The binder covers a mostly helical surface of a LemA family protein from Roseobacteraceae, where a strip of hydrophobic side chains runs among charged and polar ones. All structures and outcomes here are predictions, and no measured binding data contribute to them.

Target sequence: MSATRHILDGLAAVDPRIWQAVIAGLFVAVGWIVNGAQMRRDAARLRREQREDVQRALVAEIKHYLEVLEGEDLNAAWEAMQPRIAEGYVPFLPTEYNDMVFQSVLDNIHILPKEVIDPVVKYYSQLNAIEVQIADSRLKPFVEGTDEASRKRREIAYFQYLQMKQRARTYAIDALKHLGADPAISSPGSARSDR

Starting binder, an 89-residue minibinder: SEKEEKADEIYVEIIKLFFRALKTGPLENKKFYVKAFQIILNPDDSPLEKMEKIMALYADFKKENGDDNQEVKKFLAKLFKLFLELNAL

The two are predicted to dock like this:
Amino acid sequence: MSATRHILDGLAAVDPRIWQAVIAGLFVAVGWIVNGAQMRRDAARLRREQREDVQRALVAEIKHYLEVLEGEDLNAAWEAMQPRIAEGYVPFLPTEYNDMVFQSVLDNIHILPKEVIDPVVKYYSQLNAIEVQIADSRLKPFVEGTDEASRKRREIAYFQYLQMKQRARTYAIDALKHLGADPAISSPGSARSDR
Amino acid sequence: SEKEEKADEIYVEIIKLFFRALKTGPLENKKFYVKAFQIILNPDDSPLEKMEKIMALYADFKKENGDDNQEVKKFLAKLFKLFLELNAL
Repeated sequence: MSATRHILDGLAAVDPRIWQAVIAGLFVAVGWIVNGAQMRRDAARLRREQREDVQRALVAEIKHYLEVLEGEDLNAAWEAMQPRIAEGYVPFLPTEYNDMVFQSVLDNIHILPKEVIDPVVKYYSQLNAIEVQIADSRLKPFVEGTDEASRKRREIAYFQYLQMKQRARTYAIDALKHLGADPAISSPGSARSDR
Repeated sequence: SEKEEKADEIYVEIIKLFFRALKTGPLENKKFYVKAFQIILNPDDSPLEKMEKIMALYADFKKENGDDNQEVKKFLAKLFKLFLELNAL
């Protein structure tokens, strides 16, 4: 009895705006159930059109940064930068904003086929890992030391940064492949017939 | 199937939770979220194994940052609720 009343008292203390959102969600769910058959056709067409738009926007964003990544010679960057860091140079890693389209469609990411979601998420999570590495490289403990241990830490961090960019390149290629794989599905010998 | 559709919905909610958390807040929280997300994306681990690894990661976070970070605690509460729902399927 007291546990039940305690739960009810806790529910009564919930912010009215939260209760309004819960109730609105329930009405949407009930409306969806009641209208299922007639709305299913229109919803399916709208979902397909939205999915195609989201996929096109993501392809454009991923291709754009992939072109940047492929234009960089990461081995040459390492060979040029490593001796300078060893001598005491503190590398500046520029902040990049290469996930703006993804952020704009994040609320609708469920519209993507599940086999596409994983490679896309893996790519964008690698971009976030790069941005975290960039931000960490600007902190005082990273930039201020002049001893050999500090220079070695900066060498390692720069190498890891380049490795993250190489992984982002790989993940971008994989994400683009999955975003375009549906047209490539065909019978044995199909590559000839899809021309 | 109905179970696969529900699992996909929960997975999408987990993805949204991470990307929203990664866009705001202090760097130390984002460093935690990046590492936790890498654990999530490992296809070889069960939901329970992922929860265990994330709790170990959180223990390390507490050593570095203390145990009064309310944003990370709220994030973990939401995440583990979703994992428990996923595991019950």

The binder meets this surface with its first two helices. Helix 1 lies along target residues from Phe102 to Asn128, and helix 2 along those from Val121 to Leu139. Each round makes a mutation in the parent sequence, meaning the best design so far, and is judged against it.

## Round 1: Leu27Asp

Leu27Asp leaves the binder's predicted hold on the target far looser than that of the parent sequence. Binder Leu27, in helix 2, rests against target Val132, Ala135, Asp136 and Leu139, a patch that is nonpolar apart from the aspartate. With Asp27, the binder cannot be placed reliably on the target. A likely reason is that a short carboxylate gives up the hydrophobic contact and also brings negative charge close to target Asp136. Leu27 stays.

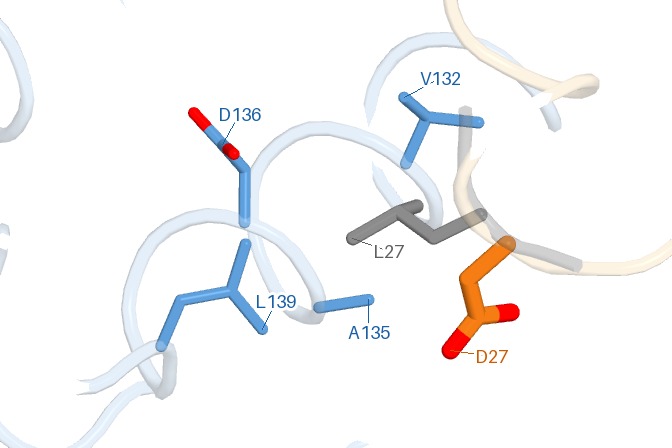
Leu27Asp overlaid on the parent's pose, with the old side chain in gray, the new one in orange, and target Val132, Ala135, Asp136 and Leu139 in blue. In every panel, a dashed line is a polar contact in that particular model; a bond that most other predictions lack is treated as absent in the text.

## Round 2: Lys16Tyr

Lys16Tyr in the binder is predicted to weaken binding greatly. Lys16, in helix 1, lies along target Leu106 and Asp107 and donates a hydrogen bond to the Asp107 backbone. The tyrosine variant has no dependable binding mode from which to read new contacts. One possibility is that a broad, rigid ring fits poorly in a space that accommodates a flexible aliphatic chain. The mutation is dropped.

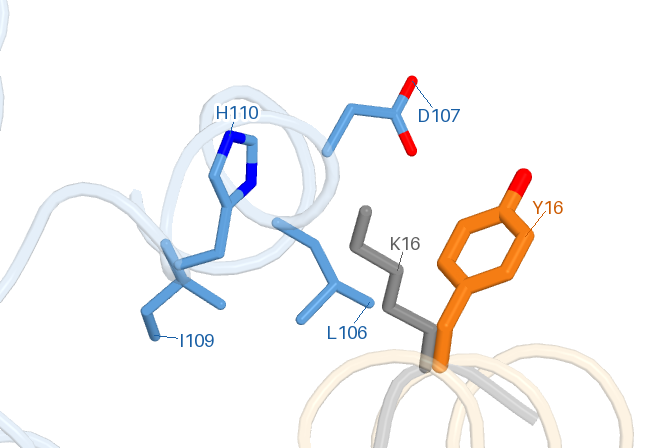
Lys16Tyr with target Leu106, Asp107, Ile109 and His110.

## Round 3: Leu27Pro

The computed effect of Leu27Pro on binding is unfavorable. Where leucine covers the target patch from Val132 to Leu139, proline only grazes Leu139. Proline is nonpolar, but its compact ring probably lacks the reach this patch needs, and its constrained backbone may also disturb helix 2. The parent sequence is unchanged.

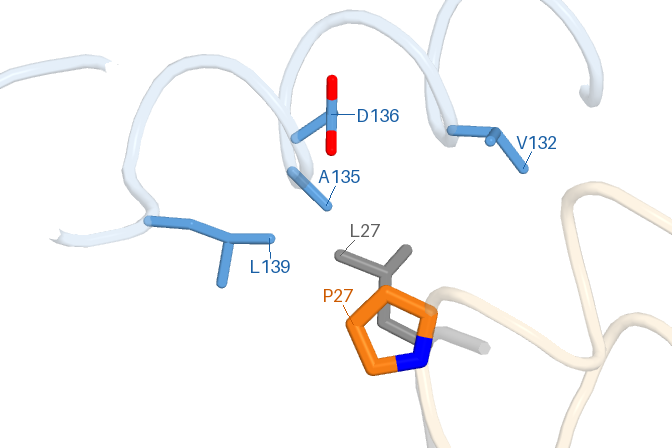
Leu27Pro with target Val132, Ala135, Asp136 and Leu139.

## Round 4: Phe19Ser

Checked in silico, Phe19Ser looks like a major downgrade. Binder Phe19 projects from helix 1 into the middle of the interface, among target Phe102, Leu106, Val121, Tyr124 and Ser125. With serine there, no trustworthy complex emerges. A small hydroxyl side chain presumably leaves this largely hydrophobic pocket empty, forfeiting the benefit of shielding it from water. Phe19 is kept.

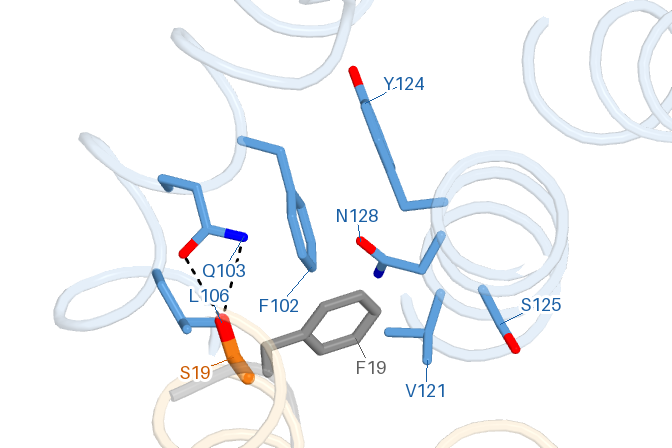
Phe19Ser with target residues including Phe102, Leu106, Val121, Tyr124 and Ser125.

## Round 5: Phe19Gln

For Phe19Gln, the call is that predicted binding is much weakened relative to the parent sequence. The ring's contacts with target Phe102, Tyr124 and their aliphatic neighbors give way to an uncertain placement of the whole binder. Glutamine is longer than serine, but its amide is costly to bury without hydrogen-bond partners, which suggests that length alone cannot satisfy this pocket. The mutation is not carried forward.

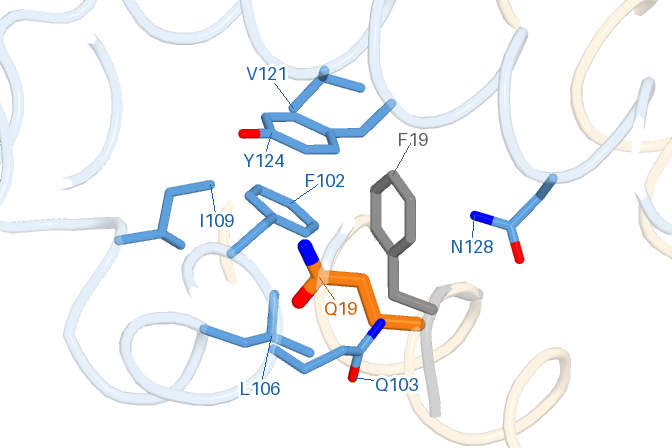
Phe19Gln superimposed on the parent's pose, with target residues including Phe102, Leu106, Ile109, Val121 and Tyr124.

## Round 6: Leu27Arg

Leu27Arg loosens the modelled grip on the target compared with the parent sequence. Arginine still reaches target Ala135, Asp136 and Leu139 and adds a salt bridge to Asp136, but it loses leucine's contact with Val132. The new ion pair apparently does not repay the poorer hydrophobic fit. Arginine costs less than aspartate here, as one might expect beside an acidic target residue, yet leucine outranks aspartate, proline and arginine alike and is retained.

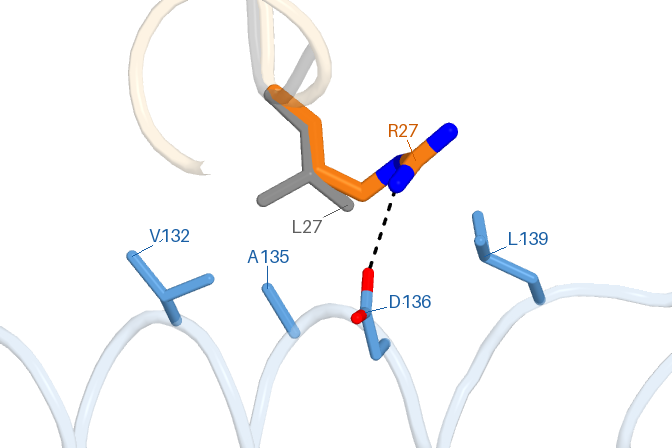
Leu27Arg with target Val132, Ala135, Asp136 and Leu139.

## Round 7: Lys30Met

Lys30Met in the binder sharply weakens computed binding. Lys30, in helix 2, only brushes target Val132, yet the methionine variant settles into no convincing position on the target. So slight a contact does not explain so large a loss. The lysine's charge may matter near the acidic residues of this target helix, or for the binder's own fold, but both ideas are conjecture. Lys30 stays.

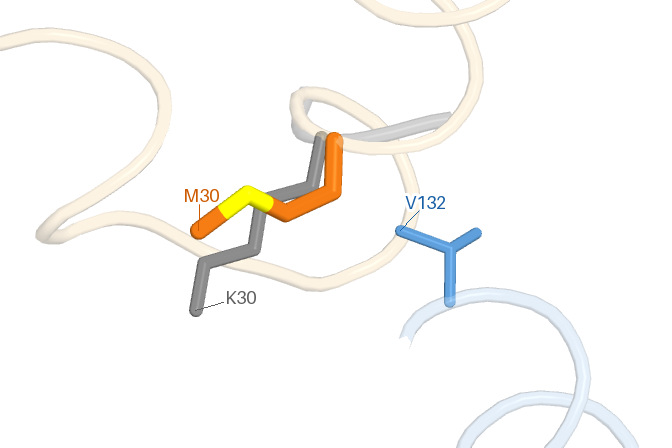
Lys30Met laid onto the parent's pose, with target Val132.

## Round 8: Phe19Leu

The predicted effect of Phe19Leu on binding is strongly unfavorable. Phenylalanine occupies the pocket lined by target Phe102, Leu106, Val121 and Tyr124, whereas the leucine variant cannot be docked with any certainty. Leucine is hydrophobic and favors helices, so neither property seems sufficient. Together with serine and glutamine, it suggests that the pocket needs the volume and flat shape of an aromatic ring. The parent sequence keeps Phe19.

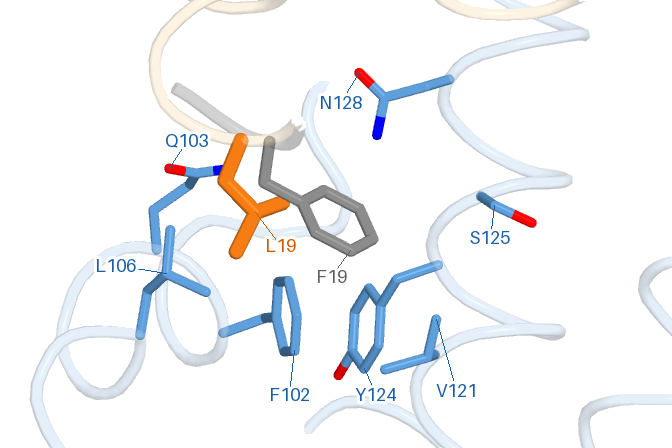
Phe19Leu overlaid on the parent's pose, with target residues including Phe102, Leu106, Val121, Tyr124 and Ser125.

## Round 9: Asp8Lys

Checked computationally, Asp8Lys looks like a major upgrade. Binder Asp8, early in helix 1, sits against target Lys114 without forming a salt bridge. Lys8 instead lies against target His110 and hydrogen-bonds to the backbone of His110 and Leu112, where a target helix gives way to a loop. Carbonyl oxygens at a helix end often lack partners, and the gain plausibly comes from a long side chain that can reach them and donate hydrogen bonds, which a carboxylate cannot do. Asp8Lys enters the parent sequence.

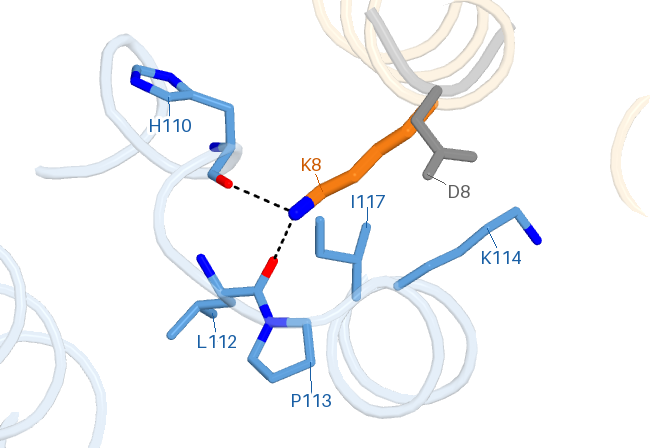
Asp8Lys with target His110, Leu112, Pro113, Lys114 and Ile117.

## Round 10: Leu84Glu

Leu84Glu leaves the predicted hold tighter than that of the parent sequence, which now carries Lys8. Position 84 is in binder helix 4, and neither leucine nor glutamate makes lasting contact with the target, so the interface offers no explanation. An indirect effect on the binder's fold or surface charge is possible. Glu84 is carried forward alongside Lys8.

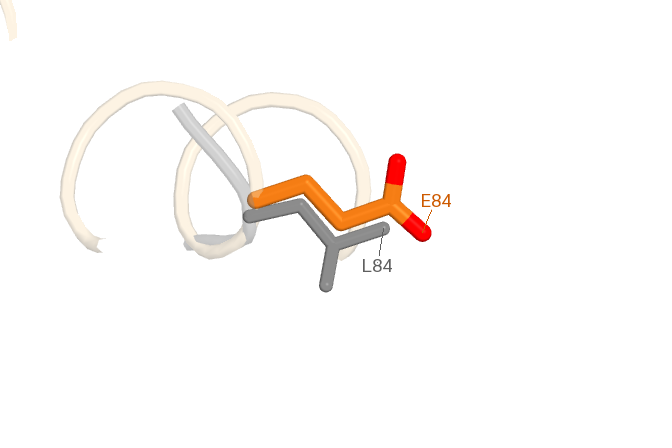
Leu84Glu, with no target residue near enough to be drawn.

## Round 11: Lys23Ile

The call on Lys23Ile is that modelled binding falls far below that of the parent sequence. In the current parent, Lys23 of helix 1 touches target Gln103 and forms salt bridges with Asp99 and Glu131. Isoleucine retains only the Gln103 contact. A short, branched, uncharged side chain probably suits this acidic, polar edge of the site poorly. The mutation is set aside.

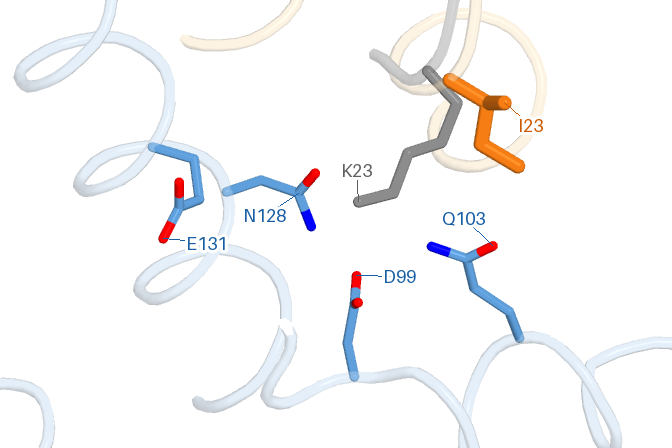
Lys23Ile with target Asp99, Gln103, Asn128 and Glu131.

## Round 12: Lys23Arg

Lys23Arg in the binder leaves predicted binding about as it is. Arginine keeps the contact with target Gln103 but shows neither of lysine's salt bridges, while binder Phe19 picks up a contact with target Asn128. Since isoleucine and arginine both lose the bridges, that loss alone cannot account for round 11. Arginine may compensate by keeping a flexible positive charge near the target's acids, or through the added Phe19 contact. With no clear gain, Lys23 stays.

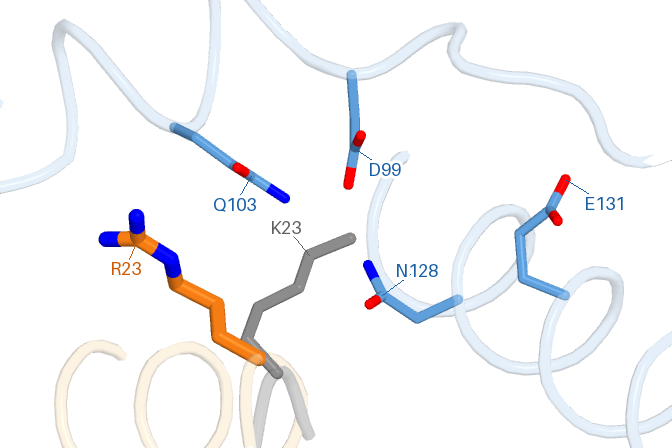
Lys23Arg with target Asp99, Gln103, Asn128 and Glu131.

## Round 13: Lys31Arg

The computed effect of Lys31Arg on binding is essentially null. At this helix 2 position, lysine and arginine each lean on target Asp136 and form a salt bridge with it. Either long, positive side chain appears able to serve that carboxylate. The parent sequence keeps Lys31.

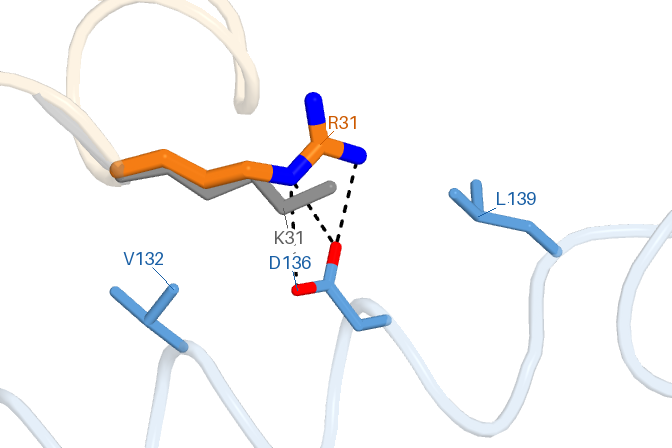
Lys31Arg with target Val132, Asp136 and Leu139.

## Round 14: Gln70Lys

Tested in silico, Gln70Lys looks like a wash. The residue belongs to binder helix 4 and has no persistent target contact before or after the mutation. Exchanging one long polar side chain for another away from the interface seems to matter little here, even with the added charge. Gln70 remains.

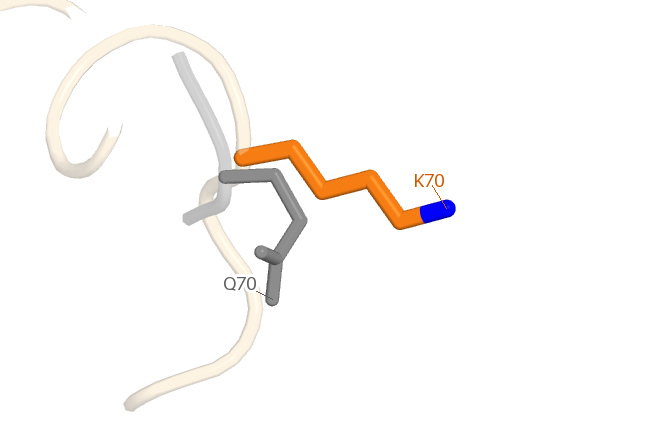
Gln70Lys, with no target residue close enough to appear.

## Round 15: Lys16Leu

For Lys16Leu, the call is that predicted binding is about unchanged relative to the parent sequence. Leucine preserves the contact with target Leu106 but gives up Asp107, including the backbone hydrogen bond. That bond therefore looks dispensable, and the tyrosine result in round 2 more likely reflects bulk or shape, although the two mutations are made in different parents. Lys16 is retained.

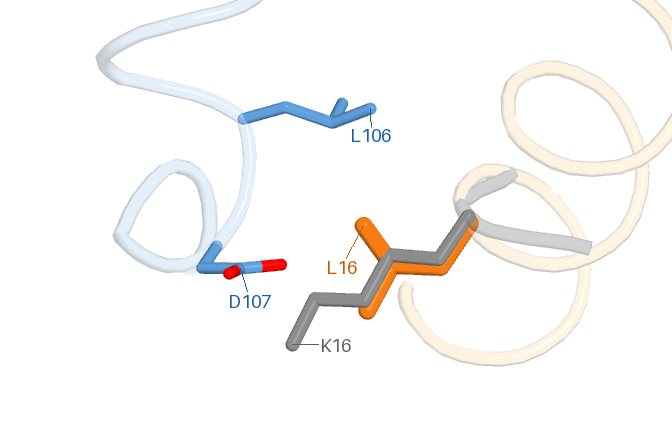
Lys16Leu with target Leu106 and Asp107.

## The top-ranked design

The best design of the series combines Asp8Lys and Leu84Glu. It ranks far above the starting binder, and its interface is predicted with confidence.

Final sequence: SEKEEKAKEIYVEIIKLFFRALKTGPLENKKFYVKAFQIILNPDDSPLEKMEKIMALYADFKKENGDDNQEVKKFLAKLFKLFEELNAL

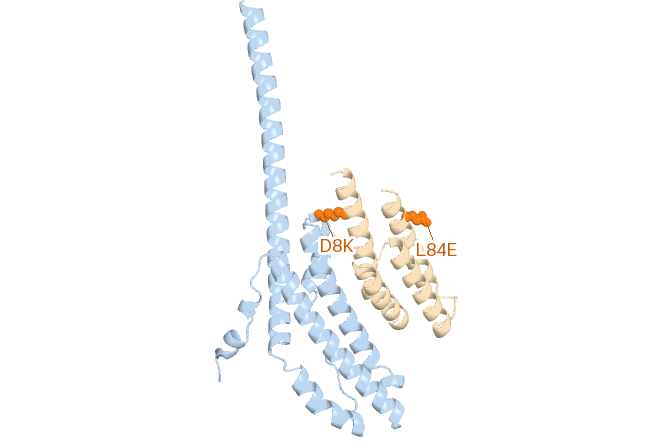
The whole final complex, with the target in pale blue, the binder in pale orange, and the side chains from Asp8Lys and Leu84Glu as orange spheres.

## What this target wants from a binder

The predictions favor two hydrophobic anchors on the binder. Phe19 fills the pocket around target Phe102, Leu106, Val121 and Tyr124, and Leu27 covers target Val132, Ala135 and Leu139. Smaller or polar side chains at 19 are best avoided, leucine included, as are aspartate, proline and arginine at 27. Binder Tyr11, Val12, Ile15, Arg20, Leu22, Val34, Phe37 and Leu41 complete the modelled interface, though no round tests them.

Around the anchors, the predictions favor long, positive side chains on the binder: lysine at 8 for the target backbone at His110 and Leu112, lysine or arginine at 23 near target Asp99 and Glu131, and either one at 31 for target Asp136. Binder position 16 accepts lysine or leucine against target Leu106, while tyrosine is strongly disfavored. So are isoleucine at 23 and methionine in place of Lys30, despite that lysine's slight contact. Away from the interface, glutamate is preferred to leucine at binder position 84, for reasons the modelled contacts do not reveal.